# Designing a nanobody against ribosomal protein bS20

The target is small ribosomal subunit protein bS20 from Anaplasma marginale.

Target sequence: MPNHSSAKKMVRVIKERTFSNRVRKSRVRNSVKKFLAVLESKGHLEDAVTAFRAAESNIHKCVNKGVMHRNTAARKVKSLAAKLKAFDLSLQGTST

Starting nanobody, numbered sequentially along the chain: EVQLVESGGGLVQAGGSLRLSCVASGITSSGFIIAWYRQPPGNERDWVATIFRLVSDYADSVKGRFTVSRDNAKNTLYLQMNSLEPEDTATYYCWDYFRIIWGQGTLVTVSS

A model of the two together, with the target as the first chain:
């Protein structure tokens, strides 16, 4: 009987933490999508760097909250950095 | 291979300035995206600034106070820190996104 109110509080806390983690993962997904869209639209390098930083920031927040392992995050950020580097090279080679 | 060595840290009064250096072979090449991070005592590493070519971006907490620049002749990246505050106290690192190697960093202590 003493555990009923503790169990109810525990369920609410778990739901709140699960929702927050879902929001963090969604922010990563959306900022990565925005970054890729900047690359596909052949936007300015400054816009690409800004979008890359927003994605990296969201990824690091996931690591800080235990939503993503640091090694997974490092690989993801490295992959985004490689795309930014390739984009920069394509800008140098696409003037017609 | 890129090796990164930070220097220039020390003890400074609030409101003061320091310039940190990051020396690396190849840091001046156009292919490297380099960042400054800092780790306050007992806390996680925080992003400070990123530079790629002439494009730079800064954390909101340091905008207007910190400036990243590079000297291609010396293979050196600089972080100029002005109007330092006690919350800027941290070990500062430069970091290459393509090589996941952290150096020892350079300690900056800002006293009130």
């Amino acid at each position: 009987m003493p555990n009923h109110s503790s169990a109810k509080k525990m369920v609410r806390v778990i739901k709140e933490r699960t929702f927050s983690n879902r929001v963090r993962k969604s922010r990563v997904r959306n900022s990565v999508k925005k970054f890729l869209a900047v690359l596909e639209s052949k936007g300015h390098l400054e816009d690409a760097v800004t979008a890359f930083r927003a994605a990296e920031s969201n990824i690091h927040k996931c690591v800080n909250k235990g939503v993503m392992h640091r090694n997974t995050a490092a690989r993801k950020v490295k992959s985004l950095a490689a795309k930014l580097k390739a984009f920069d090279l394509s800008l140098q080679g696409t003037s017609t | 291979e890129v090796q990164l060595v930070e220097s220039g840290g020390g003890l400074v009064q609030a409101g003061g300035s320091l310039r940190l250096s990051c020396v690396a072979s190849g840091i001046t090449s156009s292919g490297f995206i380099i960042a400054w991070y800092r780790q306050p005592p007992g806390n996680e590493r925080d992003w400070v600034a990123t530079i790629f070519r002439l494009v730079s971006d800064y954390a909101d907490s340091v905008k207007g106070r910190f400036t990243v620049s590079r000297d291609n002749a010396k293979n050196t990246l600089y972080l100029q820190m002005n109007s330092l505050e006690p919350e800027d106290t941290a070990t500062y690192y430069c970091w290459d996104y393509f090589r996941i190697i952290w150096g020892q960093g350079t300690l900056v202590t800002v006293s009130s």

Every structure and binding effect here is a computer prediction rather than a measurement.

## G31A and R53F

Problem: What do G31A in CDR1 and R53F in CDR2 do to the starting design, our baseline?

Solution: The predicted effect is strongly negative, with no reliable binding pose. Binder G31 only grazes target K85, but binder R53 rests against target L45 and forms a salt bridge with D88. Phenylalanine cannot supply that charge, though either swap could be responsible.

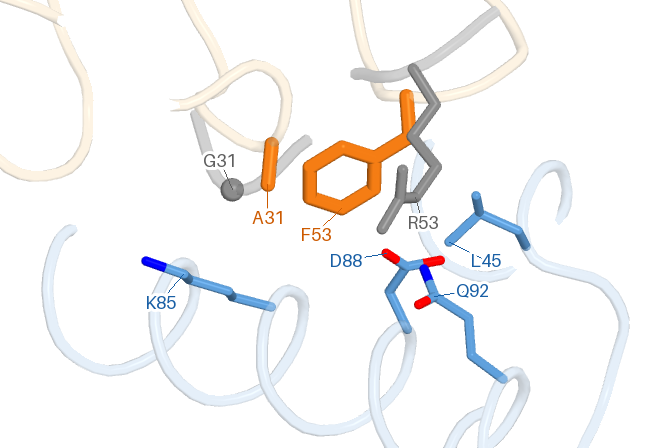
R53F and G31A overlaid on the earlier pose near target L45, K85, D88 and Q92, with old side chains gray, new ones orange and target residues blue. Each close-up shows one of several predicted models, with close polar atoms joined by dashes; the text counts only contacts that most of the models share.

## Y97W

Problem: How does the larger ring of Y97W fare in CDR3?

Solution: It comes out far behind in the prediction and cannot be placed confidently. Binder Y97 nestles against target F52, V77 and A81 and hydrogen-bonds to E56. Tryptophan is bulkier and lacks the hydroxyl, so it probably cannot reproduce that fit.

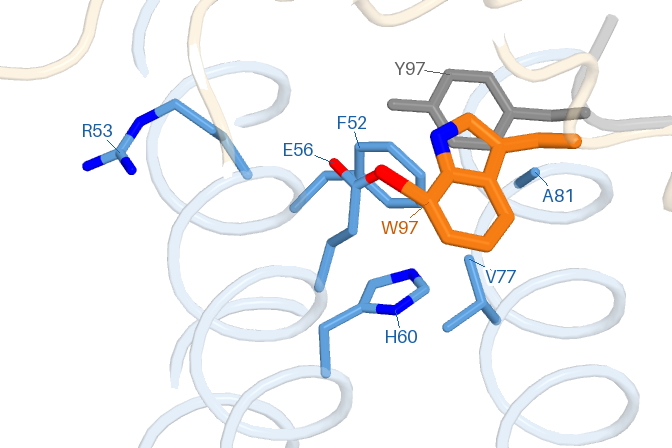
Y97W among target F52, E56, V77 and A81.

## F98Y

Problem: What happens when F98Y adds a hydroxyl in CDR3?

Solution: The swap is expected to hurt, and the pose becomes uncertain. Binder F98 lies on target A81, A82 and K85. Alanines offer a hydroxyl no side-chain partner, which may explain the loss.

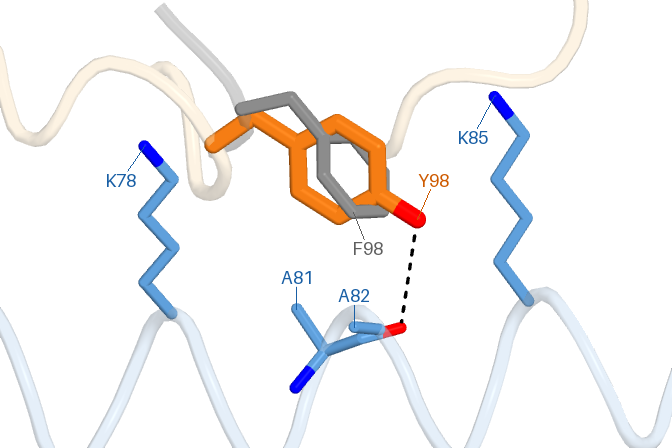
F98Y beside target K78, A81, A82 and K85.

## F52W and R53D

Problem: How do the neighboring CDR2 swaps F52W and R53D compare with the baseline?

Solution: This design is far less likely to bind, by the model, which finds no convincing pose. Binder F52 covers target L45, V49, L84 and D88, where tryptophan may be too large. R53D also replaces target D88's salt-bridge partner with a like charge.

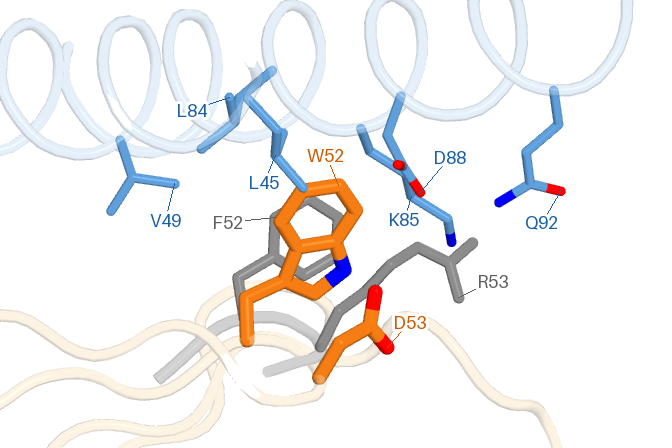
F52W and R53D overlaid on the earlier pose near target L45, V49, L84 and D88.

## I34M

Problem: Does I34M in CDR1 make a difference?

Solution: It is superior by the score and enters the baseline. Neither residue touches the target consistently, so the effect is presumably indirect. Binder F32 gains contact with target K85, and the binder's F98 backbone hydrogen-bonds to target K78. Meanwhile, binder I33 leaves target A81 and L84.

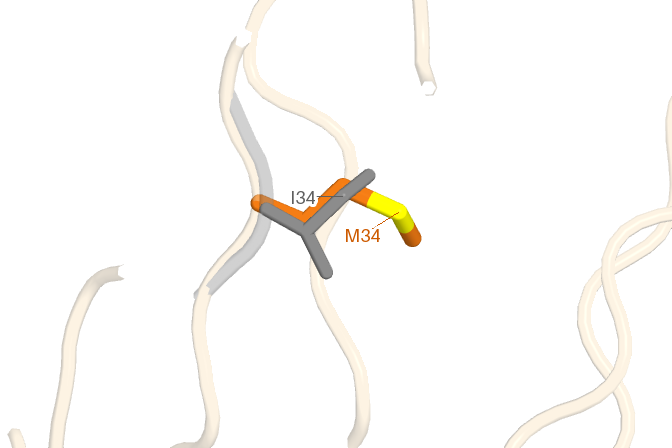
I34M, with no target residue close enough to be drawn.

## T50D and F98I

Problem: What comes of pairing T50D in CDR2 with F98I in CDR3?

Solution: The pair is expected to hurt badly, and no dependable pose emerges. Binder T50 sits against target R53, while binder F98 spans target K78, A81, A82 and K85. Aspartate looks like a partner for arginine, but burying its charge could be costly. Branched isoleucine may also fit poorly.

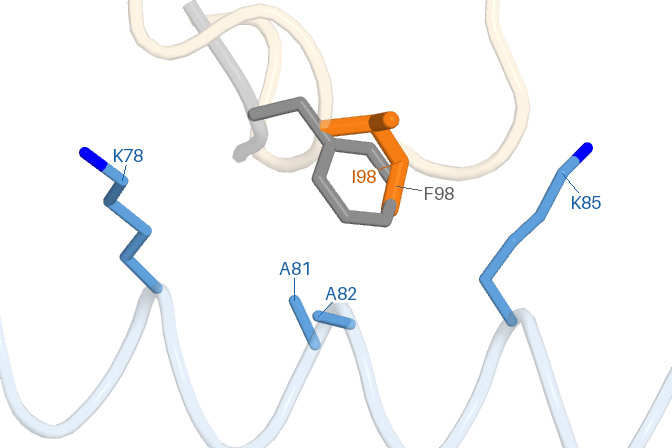
F98I beside target K78, A81, A82 and K85.

## T50S and F52Y

Problem: What about two conservative CDR2 swaps, T50S and F52Y?

Solution: The design is far inferior by the score, with its placement unresolved. Serine drops a methyl from the binder residue touching target R53. Tyrosine adds a hydroxyl to the ring lying on target L45, V49 and L84, a greasy patch that may not tolerate it.

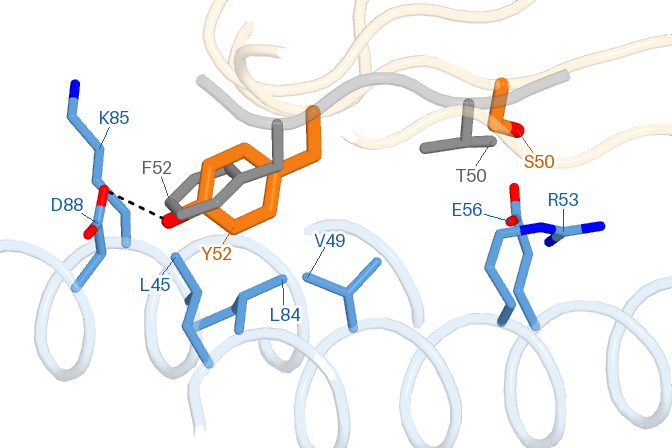
F52Y and T50S near target L45, V49, R53 and L84.

## F52V and F98L

Problem: How does the baseline respond to aliphatic replacements, F52V in CDR2 and F98L in CDR3?

Solution: The predicted effect is negative, and the pose shifts. Binder V52 touches target L45, E46 and V49 but loses L84, K85 and D88, perhaps because valine is too short. Binder L98 meets only target L84 and K85. The hydrogen bond from binder Y37 to target E56 also disappears.

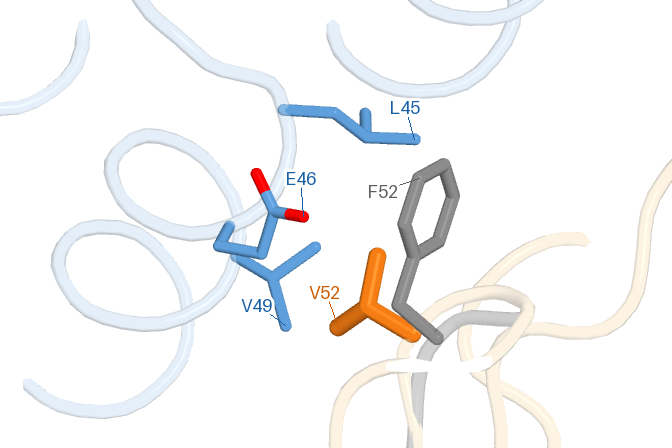
F52V near target L45, E46 and V49, with the old binder laid onto the new pose.

## W95R and Y97Q

Problem: Where do the polar CDR3 swaps W95R and Y97Q leave the design?

Solution: It falls far behind in the prediction. Binder R95 forms a salt bridge with target E56, which W95 hardly reached. Binder Q97, however, only brushes the target, giving up tyrosine's hydrogen bond to E56 and its packing on target F52 and V77. The new charge pair apparently cannot compensate.

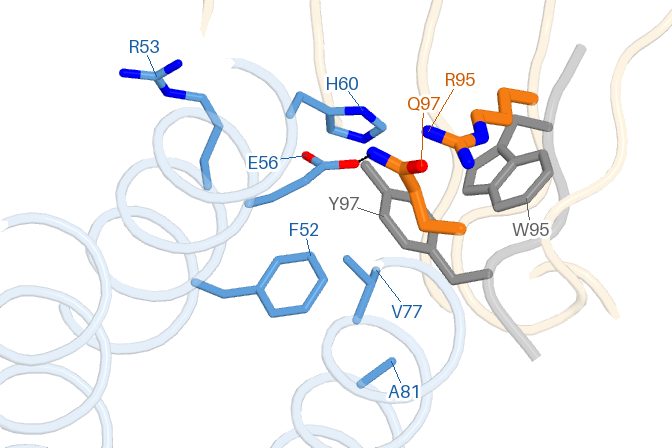
Y97Q and W95R near target F52, E56, V77 and A81.

## F98L and I100Q

Problem: What is the effect of combining F98L with I100Q in CDR3?

Solution: The design is more likely to bind, by the model, and both swaps join the baseline. Binder L98 keeps target A81, A82 and K85 but releases K78. Binder Q100 touches target A74 and K78, as isoleucine did, and binder I33 regains target A81 and L84. Leucine may let the loops settle better here, though neither swap can be credited alone.

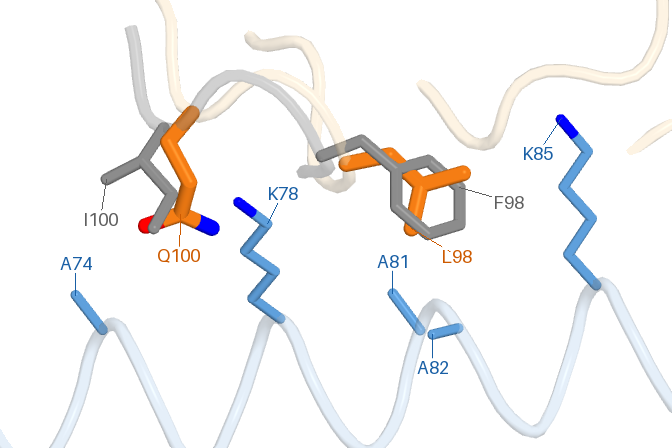
F98L and I100Q along target A74, K78, A81, A82 and K85.

## Y97R and L98M

Problem: How do the long, flexible side chains of Y97R and L98M perform in CDR3?

Solution: Their predicted effect is sharply negative, leaving no trustworthy pose. Arginine could in principle pair with target E56, but it lacks the ring that binder Y97 sets against target F52 and V77. Methionine's role at target A81, A82 and K85 cannot be separated out.

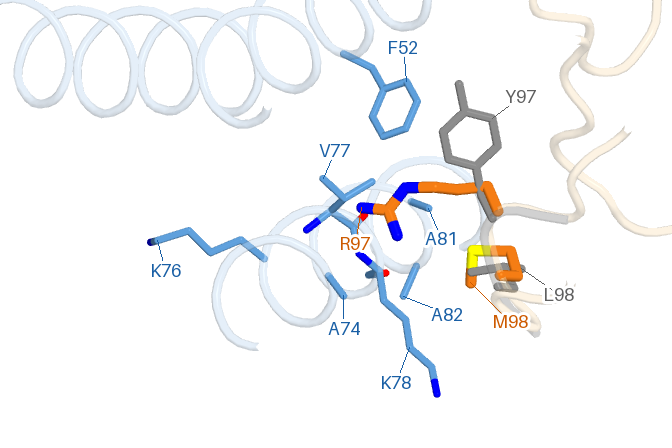
Y97R and L98M overlaid on the earlier pose near target F52, V77, A81 and A82.

## T50W

Problem: What does the added bulk of T50W do in CDR2?

Solution: It is expected to hurt greatly, and the model cannot settle on a pose. Binder T50 already touches target R53, so a double ring probably crowds the interface.

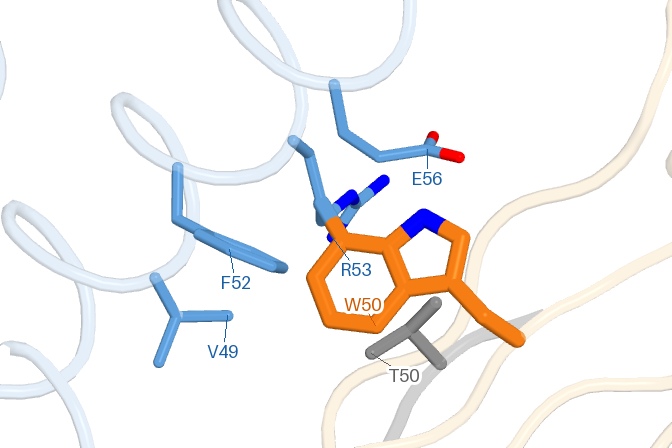
T50W near target V49, F52, R53 and E56.

## Y97H and L98M

Problem: What happens when L98M is paired with Y97H instead?

Solution: This CDR3 is much inferior by the score, with no reliable placement. Histidine is shorter and more polar than binder Y97, and may be unable to reach target E56 while covering F52 and V77. Methionine's contribution at binder position 98 remains unknown.

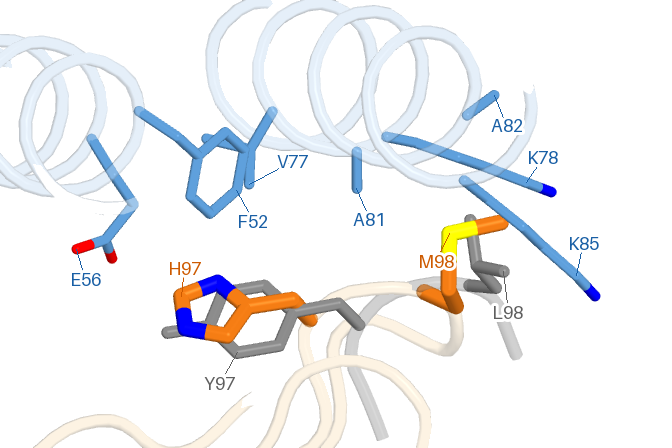
Y97H and L98M near target F52, E56, V77, A81 and K85.

## R53Y and D57I

Problem: How does CDR2 respond when R53Y and D57I remove two charges?

Solution: The design comes out about level in the prediction, so the baseline stays. Binder Y53 loses target L45 and the D88 salt bridge, merely skimming Q92. Binder I57 keeps aspartate's contact with target R53 and adds V49. A gain may be offsetting a loss; either way, the bridge appears dispensable in this combination.

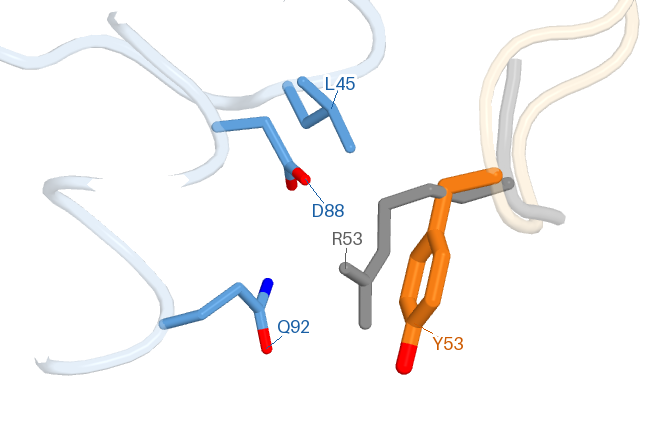
R53Y near target L45, D88 and Q92.

## D57R and L98F

Problem: What follows from D57R in CDR2 together with L98F in CDR3?

Solution: The design is much less likely to bind, by the model, and its pose moves. Binder R57 hydrogen-bonds to target T50 and the E46 backbone, but no longer touches target R53, whose like charge may repel it. Binder F98 retains only target A82 of leucine's three partners.

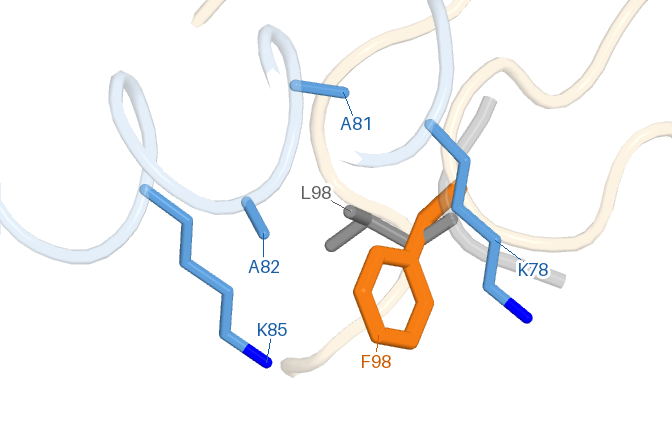
L98F beside target K78, A81, A82 and K85.

## F52L and D57L

Problem: How do two leucines, F52L and D57L, fare in CDR2?

Solution: They come out ahead in the prediction and become part of the baseline. Binder L52 holds target V49, L84 and D88 while releasing L45 and K85. Binder L57 touches target V49, T50 and R53, whereas aspartate reached only R53. Binder F32 gains target D88 and L89, and binder E44 hydrogen-bonds to target N64, although binder T50 and R53 lose some packing. Broader nonpolar coverage plausibly explains the pair's advantage.

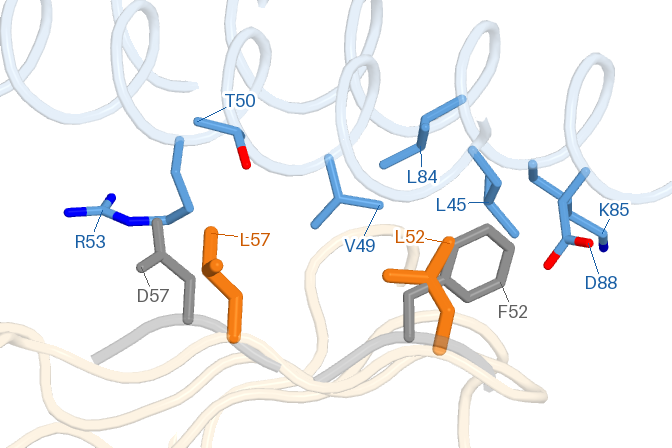
F52L and D57L near target V49, T50, R53, L84 and D88.

## F32E

Problem: What does the negative charge of F32E do in CDR1?

Solution: The swap is inferior by the score. Binder E32 makes a salt bridge with target K85, but gives up the ring's packing across K85, D88 and L89. An exposed charge pair seems worth less than that coverage, and nearby target D88 may repel glutamate.

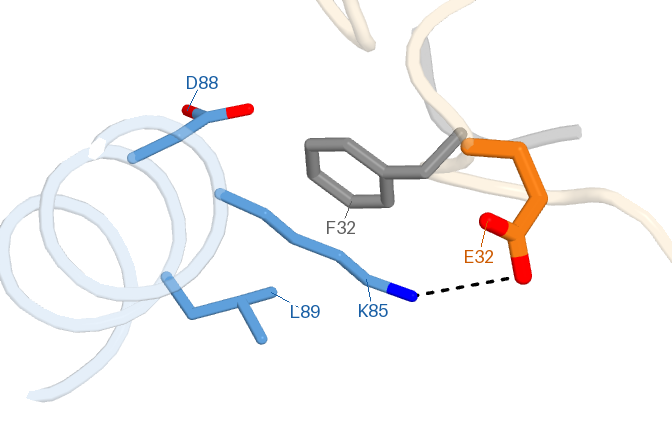
F32E beside target K85, D88 and L89.

## I33L and L54D

Problem: Do I33L in CDR1 and L54D in CDR2 change the picture?

Solution: The predicted effect is roughly neutral, and neither swap is kept. Binder residue 33 trades target A81 for F52 while holding L84, probably an even exchange of nonpolar contacts. Binder position 54 has no lasting target contact with either side chain.

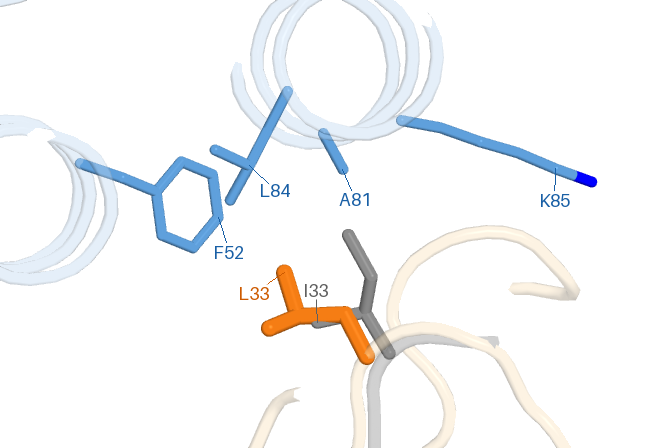
I33L near target F52, A81, L84 and K85.

## F32S and L98P

Problem: What results from F32S in CDR1 plus L98P in CDR3?

Solution: The swaps are expected to hurt severely, and the binder shifts position. Binder S32 loses target K85, D88 and L89. Binder P98 leaves target A81, A82 and K85 and only grazes K78. Both remove packing, and proline may also distort the loop.

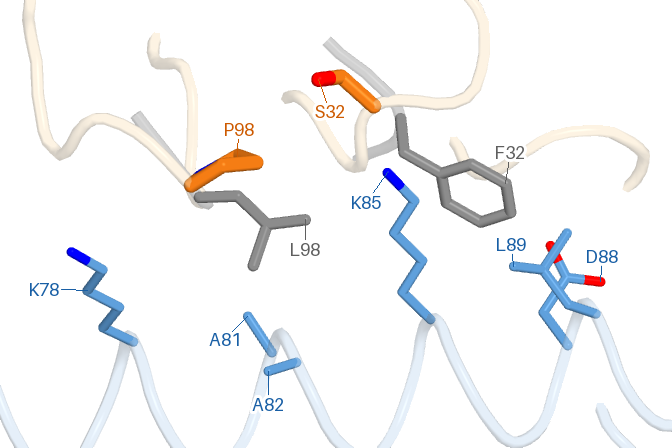
L98P and F32S near target A81, A82, K85, D88 and L89.

## What bS20 wants from a binder

The best design carries I34M, F52L, D57L, F98L and I100Q. It comes out far ahead of the start in the prediction, with a confidently modelled interface.

Final sequence: EVQLVESGGGLVQAGGSLRLSCVASGITSSGFIMAWYRQPPGNERDWVATILRLVSLYADSVKGRFTVSRDNAKNTLYLQMNSLEPEDTATYYCWDYLRQIWGQGTLVTVSS

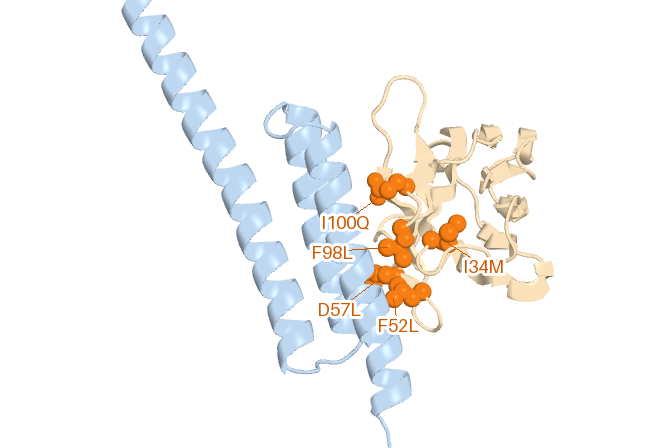
The final complex, with the target pale blue, the binder pale orange and side chains that differ from the start as orange spheres.

The predictions favor well-fitted nonpolar side chains on the target's helices. Binder L52 and L57 flank target V49, binder I33 and L98 cover target A81 and its neighbors, and binder F32 lies across target K85, D88 and L89. The leucines at 52, 57 and 98 each arrived with another swap, so their individual worth is uncertain. Methionine is favored at binder position 34, apparently indirectly.

The model also favors keeping tyrosine at binder position 97, where it packs on target F52 and V77 and hydrogen-bonds to E56. Every design replacing it falls far behind, as does every design replacing binder T50. Binder Y37 adds a second hydrogen bond to target E56, and binder W47 rests on target R53. Polar side chains suit the edges: binder R53 meets target D88 and Q92, binder E44 meets target N64, and binder Q100 meets target A74 and K78.

The predictions argue against great bulk at binder position 50, a hydroxyl on the ring at 98 and, less certainly, enlarged rings at 52. They also disfavor giving up packing to gain a salt bridge or hydrogen bond.